The starting design is a helical minibinder of 79 residues, modelled against a Pseudomonas inclusion body protein.

Target sequence: MSRIIDVSINFDTETILKKFPNASKDPNKPTFIPPEHIYMVTYQDNVISGQAGGELHLKGRVGDVVRWREQSISFGFEQSVILYGFVSDDPNHQLLEDPRALKAKVQTAVPNANNKTVPTCQVNENYYWRGDLLAQGKVTYHFKFMIIDRDCKCCGYFEWDPFITITN

Starting design: SERARLESQAQDAVREAQEILRGARGKSPEERFDASMRVKDIRNGLWRILELAPDDDLKRILLDLFADLIAALRDFFAQ

Computed backbone of the complex, before any changes:
């Protein structure tokens, strides 16, 4: 039975910008960063190793779907993060379908100032990346991301490399 | 000297990573994954050398070498 593997990717954008003040301004040549400032979180059943780290090692089965969603630790108040590219050691997409950016309208509960125990709901547009697991094997991949400041100006282009094992 | 040793070590690391990636082109998914993981270890080691560099001139040299390694990895993933 296929499952959805949800991965939350949280970026310490302020530390990244401090440590990499000369980050690439070319989206085709992102600055590689070490994983210490990236926190990838998923349900524990999907983890081989590295929960809440930048080198999260996921496990899944053929037919499963991975959804990756990014955010800054400051919830966008200081900087935003946008995933914009994906490459891997599986360039012909034999093991992992070429991931793609999608959006969906999702009814989301929000706080109600008039009654804190009874939330209201609103429709939000959520963005995420979807990748389908096609065959058993192991894949190391790079996600590419940009950091955007409060004025919607790009601060740099970056990448890092987690990995996934796919079983039958 | 320490400076010369660190620079030589970094040059050797980049050469090794490039050779591993070249040898893995067109290979099986398992062989490509193994190559990627070996190069990742080399890259992490090079980053540690860069962090320990005693002066800015050596850091610039090491950053250029690191960029060469990353470019090789990028080309390998783009094929």
């Amino acid at each position: 039975m296929s499952r959805i593997i949800d991965v939350s990717i949280n970026f310490d954008t302020e530390t990244i910008l401090k440590k990499f003040p000369n980050a690439s301004k070319d989206p085709n040549k992102p600055t590689f960063i070490p994983p210490e400032h990236i926190y990838m979180v998923t349900y524990q059943d999907n983890v081989i190793s590295g929960q809440a780290g930048g080198e999260l090692h996921l496990k899944g089965r053929v037919g499963d779907v991975v959804r990756w969603r990014e955010q800054s630790i400051s919830f966008g108040f200081e900087q935003s993060v946008i995933l914009y590219g994906f490459v891997s050691d599986d360039p012909n997409h034999q093991l992992l379908e070429d991931p793609r950016a999608l959006k969906a309208k999702v009814q989301t509960a929000v706080p109600n100032a008039n009654n804190k125990t009874v939330p209201t709901c609103q429709v939000n547009e959520n963005y995420y990346w979807r990748g389908d697991l096609l065959a058993q094997g192991k894949v190391t991949y790079h996600f590419k991301f940009m950091i955007i400041d409060r004025d919607c100006k790009c601060c740099g282009y970056f990448e890092w490399d987690p990995f996934i094992t796919i079983t039958n | 000297s320490e400076r010369a040793r660190l620079e030589s070590q970094a040059q050797d690391a980049v050469r090794e990573a490039q050779e591993i990636l070249r040898g893995a082109r067109g290979k099986s998914p398992e062989e490509r994954f193994d190559a990627s993981m070996r190069v990742k270890d080399i890259r992490n080691g090079l980053w540690r050398i860069l962090e320990l560099a005693p002066d800015d001139d050596l850091k610039r040299i090491l950053l250029d070498l690191f960029a060469d390694l990353i470019a090789a990895l990028r080309d390998f993933f783009a094929q």

The binder's second and third helices lie across the target's strands and loops. Binder F33 and F77 cover strand residues, while R43, F66 and I70 gather around target F32. Binder K40, R43 and R74 form salt bridges with target E55, D161 and E159, respectively. All structures and binding outcomes here are computed, not measured.

## Variant 1: positions 33, 70 and 79

The substitutions are F to L at position 33, I to V at 70 and Q to N at 79. Binder F33 rests on target K138, V139, T140 and F163, I70 on target F32, and Q79 on target P91. The variant comes out far behind the starting design in the prediction, with no reliable placement. Each side chain shrinks, so lost packing is a plausible cause.

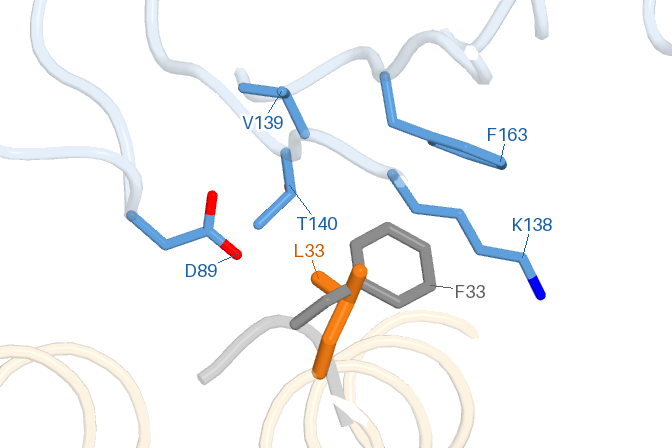
F to L at binder position 33 near target K138, V139, T140 and F163, with the old side chain gray, the new one orange and target residues blue. Each close-up shows one of several predicted models, with close polar atoms joined by dashes; the description keeps to bonds found in a majority of the models.

## Variant 2: positions 33 and 70

Next come F to R at position 33, on that same strand patch, and I to L at 70, against target F32. The prediction puts this pair far behind and finds no convincing pose. Arginine may suit a site beside target K138 poorly, though either substitution could be responsible.

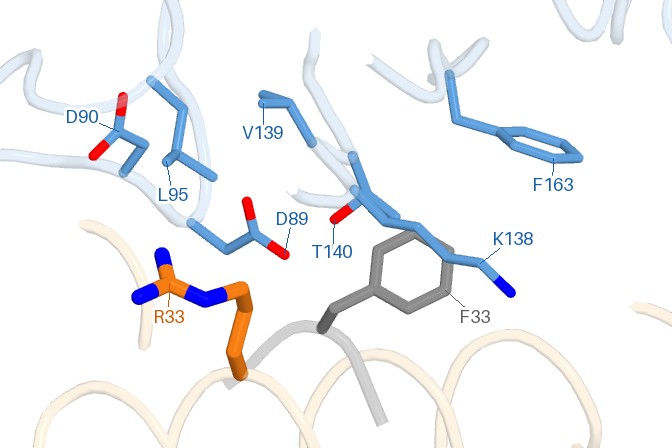
F to R at position 33, near target K138, T140 and F163.

## Variant 3: positions 37, 50 and 77

This variant combines M to R at position 37, L to E at 50 and F to R at 77. Binder M37 touches target F163, L50 has no steady partner, and F77 covers target V87, S88, D89, Y141 and H142. It falls far behind, without a dependable modelled pose. Replacing nonpolar side chains with charged ones could disrupt the interface or the binder's fold.

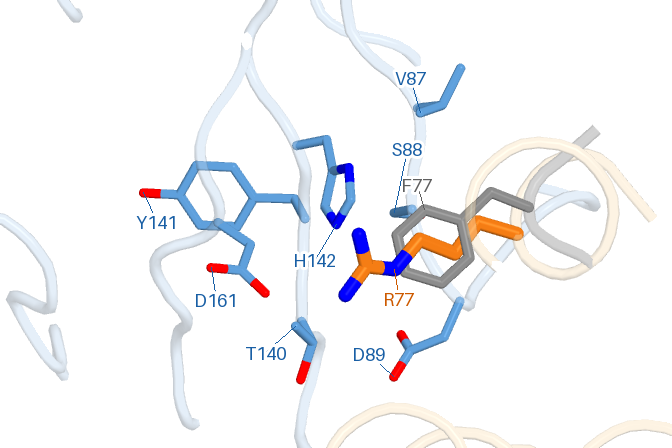
F to R at position 77, overlaid on the earlier pose near target V87, D89 and H142.

## Variant 4: positions 18 and 77

Q to E at position 18, which makes no lasting target contact, accompanies F to A at 77, over target V87 and its neighbours. In the prediction, the variant comes out behind. Binder A77 only grazes target D89, and the pose shifts: binder E30 gains a salt bridge to target K138, but binder R32 and S36 lose their hydrogen bonds to D89. Alanine is probably too small to hold this patch.

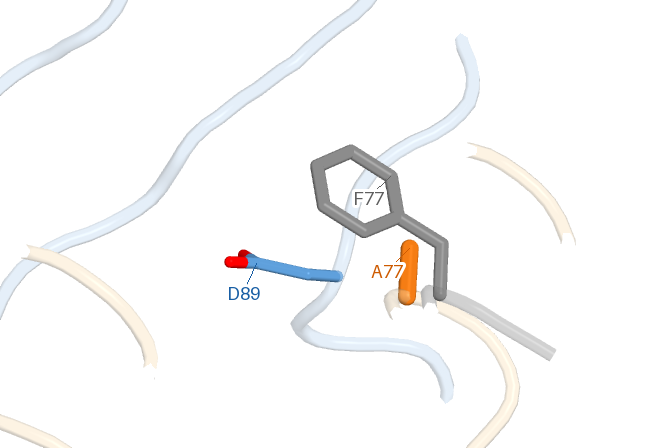
F to A at position 77 near target D89, with the old binder overlaid on the new pose.

## Variant 5: position 76

The lone substitution is F to L at position 76, where the ring just brushes target D89. The model places it far behind and cannot settle on a pose. So light a contact does not explain this; the ring may support the binder's own packing.

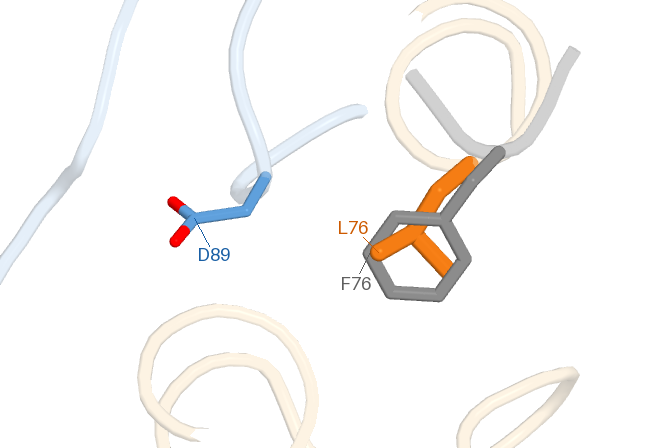
F to L at position 76, overlaid on the earlier pose beside target D89.

## Variant 6: position 36

S to T at position 36 alters a residue that touches and hydrogen-bonds to target D89. Threonine ends up behind in the prediction. It packs against target T140 instead, suggesting that its extra methyl group keeps the hydroxyl from lining up with D89.

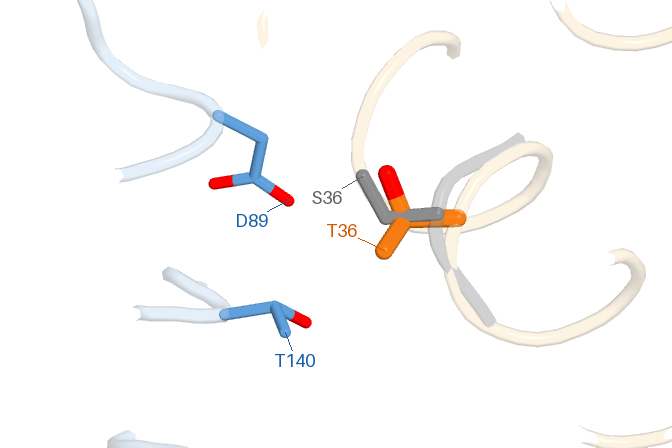
S to T at position 36, with target D89 and T140.

## Variant 7: positions 43 and 66

Here R to N at position 43 joins F to M at 66. Both old residues touch target F32, and R43 also pairs with target D161. The predicted result is far behind. Binder N43 still meets F32 but forms no salt bridge, and M66 loses steady contact. These losses likely outweigh the contacts gained elsewhere.

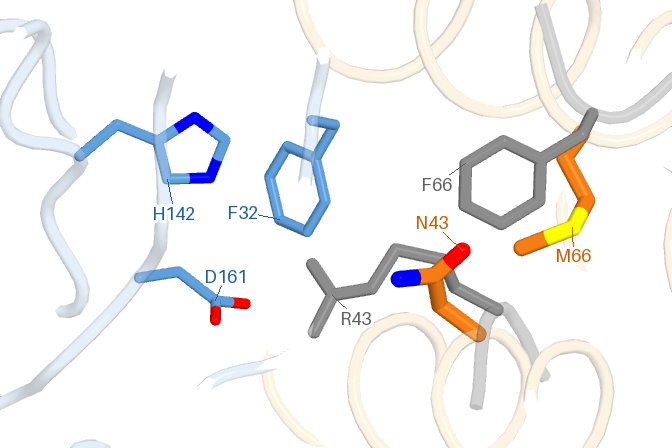
R to N at position 43 and F to M at 66, with target F32, H142 and D161.

## Variant 8: positions 29 and 43

The substitutions are P to W at position 29, which rests on target L95, and R to Q at 43, the partner of target F32 and D161. This pair comes out far behind, with no trustworthy predicted placement. Tryptophan may be too bulky, or the missing positive charge may be the problem.

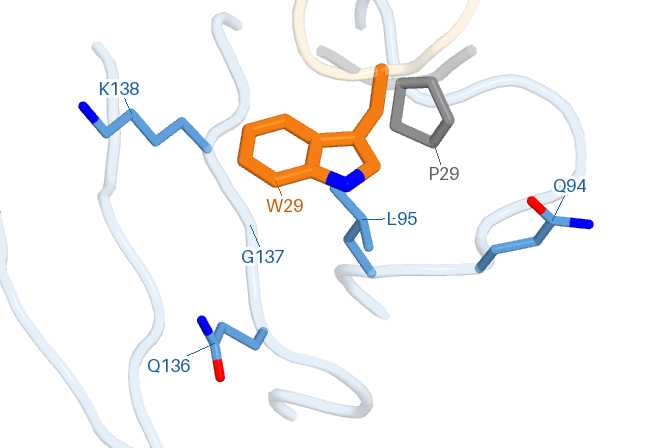
P to W at position 29, near target Q94, L95 and K138.

## Variant 9: positions 29 and 76

P to I at position 29, against target L95, comes with F to H at 76, at the edge of target D89. The prediction leaves the variant behind. Binder I29 adds contact with target Q94 and H76 still skims D89, while binder S36 and F77 lose some packing. Removing F76 may again be costly, though its effect is not isolated here.

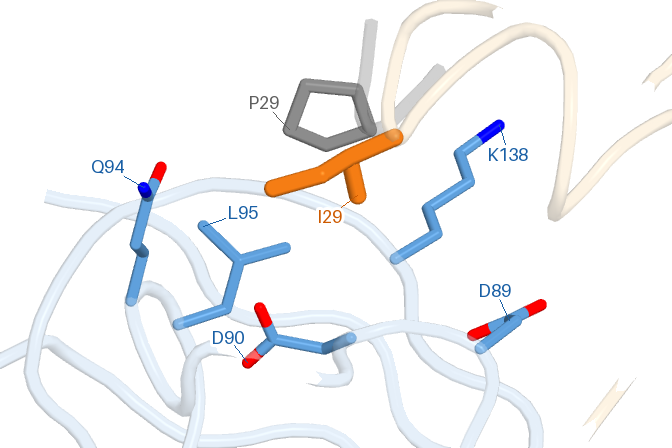
P to I at position 29, near target Q94 and L95.

## Variant 10: position 43

R to K at position 43 changes the side chain that lies on target F32 and pairs with target D161. Lysine comes out ahead in the prediction, and this variant becomes the working design. It keeps both interactions. Binder K40 now reaches target F163, N44 hydrogen-bonds to target E55, and W47 touches target I33. The slimmer cation may let the helix settle better, although those same gains did not rescue variant 7.

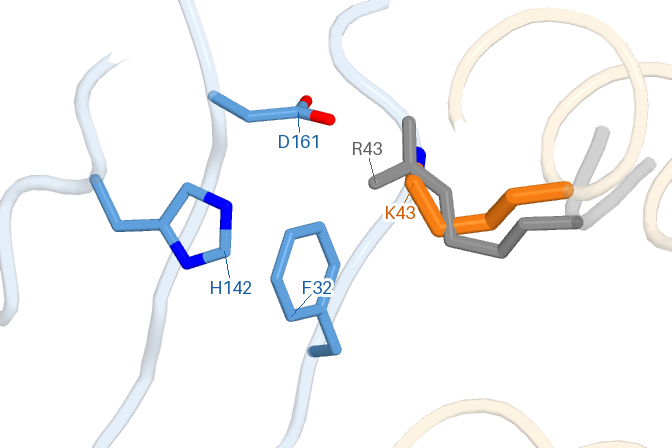
R to K at position 43, with target F32, H142 and D161.

## Variant 11: position 40

The substitution is K to R at position 40. This lysine forms salt bridges with target E55 and D161, hydrogen-bonds to the D161 backbone and touches target F163. Against the working design, arginine is predicted to be far behind. It retains the E55 bridge but loses both polar links to D161, so the site probably needs lysine's compact tip as well as its charge.

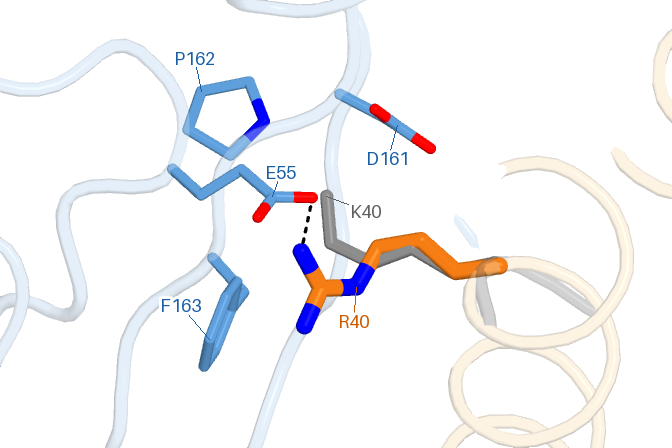
K to R at position 40, with target E55, D161 and F163.

## Variant 12: positions 29, 40 and 77

This variant makes P to A at position 29, K to R at 40 and F to R at 77. Binder P29 grazes target Q94 and L95, K40 links target E55 and D161, and F77 covers target V87, S88, D89, T140 and H142. The model ranks it far behind and offers no firm pose. Arginine at 40 was already harmful alone, so little can be inferred about the others.

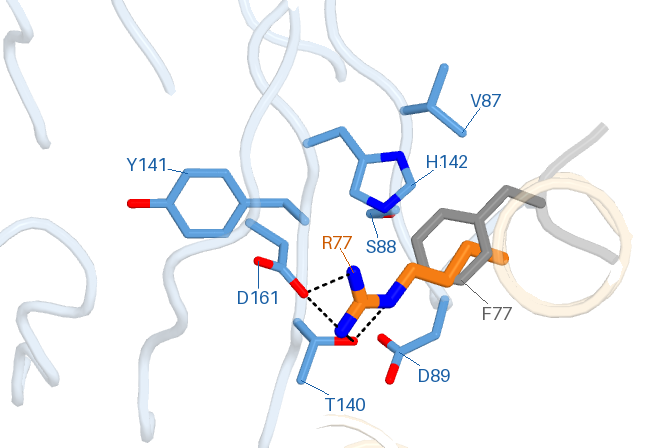
F to R at position 77, near target V87, D89 and H142.

## Variant 13: positions 37, 44 and 77

M to Q at position 37, N to H at 44 and F to L at 77 come together. Binder M37 touches target F163, N44 hydrogen-bonds to target E55, and F77 covers the patch around target S88. The combination moves ahead in the prediction and is carried forward as the working design.

Binder Q37 keeps F163 and adds a hydrogen bond to target T140, H44 leans on E55, and L77 covers target S88, D89 and H142. Binder K40 loses its salt bridge to target D161 but keeps the backbone bond. The new T140 bond may help, though no substitution can be credited separately.

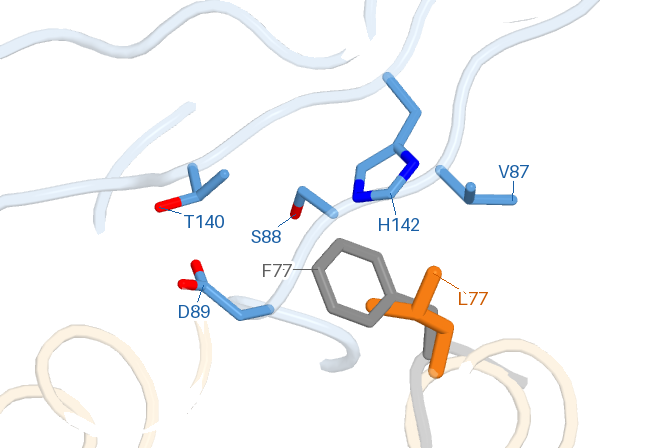
F to L at position 77, with target S88, D89 and H142.

## Variant 14: position 40

K to R at position 40 is now made where lysine pairs with target E55 and hydrogen-bonds to the target D161 backbone. It comes out behind the working design in the prediction. Arginine keeps E55 and touches target F163 but leaves D161. The backbone bond, lost here as in variant 11, is the likely common cause.

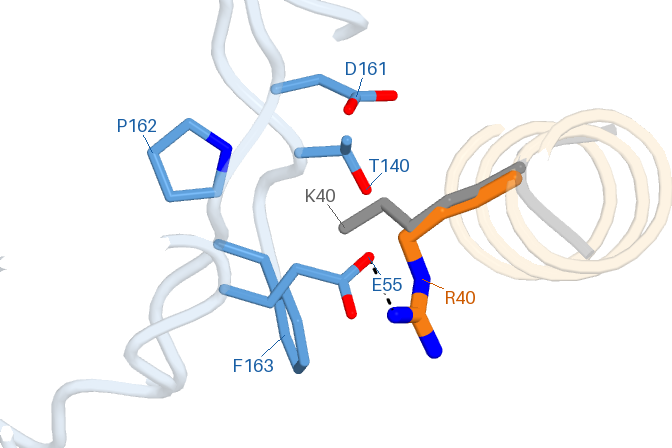
K to R at position 40, with target E55, D161 and F163.

## Variant 15: positions 36, 40 and 47

The substitutions are S to E at position 36, K to R at 40 and W to F at 47. Binder S36 hydrogen-bonds to target D89, K40 holds target E55 and D161, and W47 covers target F32, I33 and P34. The prediction drops far behind, leaving the pose uncertain. Glutamate could repel D89, compounding the cost of arginine at 40.

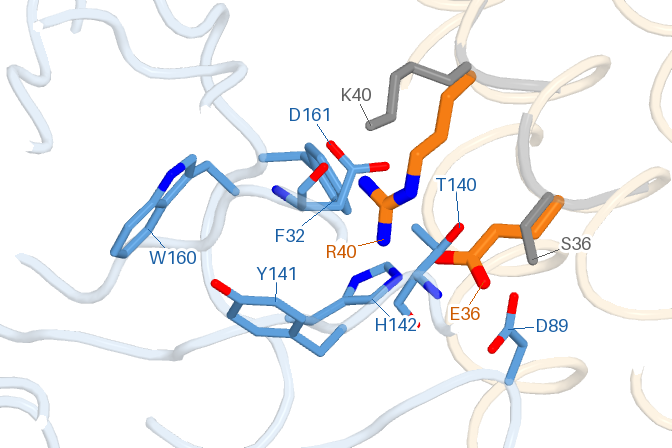
K to R at position 40 and S to E at 36, overlaid on the earlier pose near target D89, T140 and D161.

## Variant 16: positions 29 and 51

P to L at position 29 is paired with E to D at 51. Binder P29 only skims target Q94 and L95, and E51 sits near the like charge of target E36. This variant comes out ahead in the prediction and becomes the working design. Binder L29 packs against target D90, Q94 and L95, while D51 has no steady contact. Fuller packing, reduced repulsion or both could explain the gain.

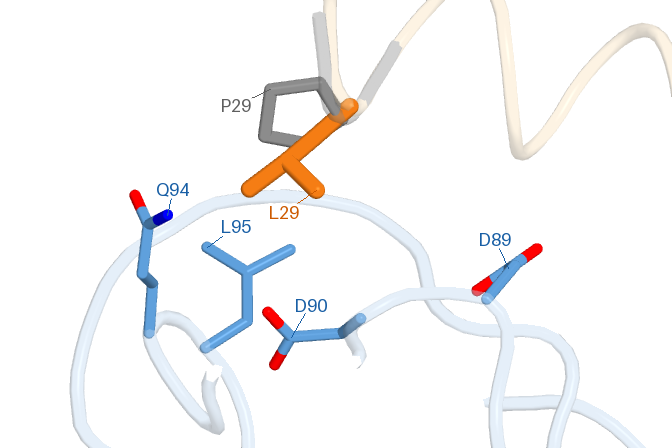
P to L at position 29, with target D90, Q94 and L95.

## What the target wants

Variant 16 is the best design overall, far ahead of the start in the prediction and with a confidently modelled interface. It carries L29, Q37, K43, H44, D51 and L77.

Final design: SERARLESQAQDAVREAQEILRGARGKSLEERFDASQRVKDIKHGLWRILDLAPDDDLKRILLDLFADLIAALRDFLAQ

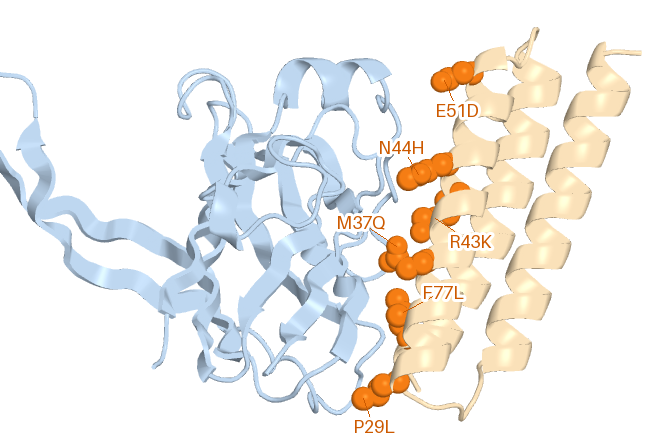
The final complex, with the target pale blue, the binder pale orange and side chains that differ from the start as orange spheres.

The clearest predicted preferences are for lysine at binder position 40, reaching target E55 and the D161 backbone; lysine at 43, between target F32 and D161; and serine at 36, bonded to target D89. Binder F76 is also worth keeping, despite its slight contact.

On evidence from combined substitutions, the predictions favor an aromatic ring at binder position 33 and leucine at 29 and 77, with glutamine at 37 for target T140 and histidine at 44 for target E55. Binder W47, F66, I70 and L73 supply nonpolar packing around target F32. Binder R32 and R74 make polar contacts but were never varied.

The predictions argue against arginine at binder position 40, threonine at 36 and leucine at 76. Less certainly, they disfavor removing the charge at 43, placing an acid at 36 or near target E36, and putting arginine at 33 or 77 or alanine at 77.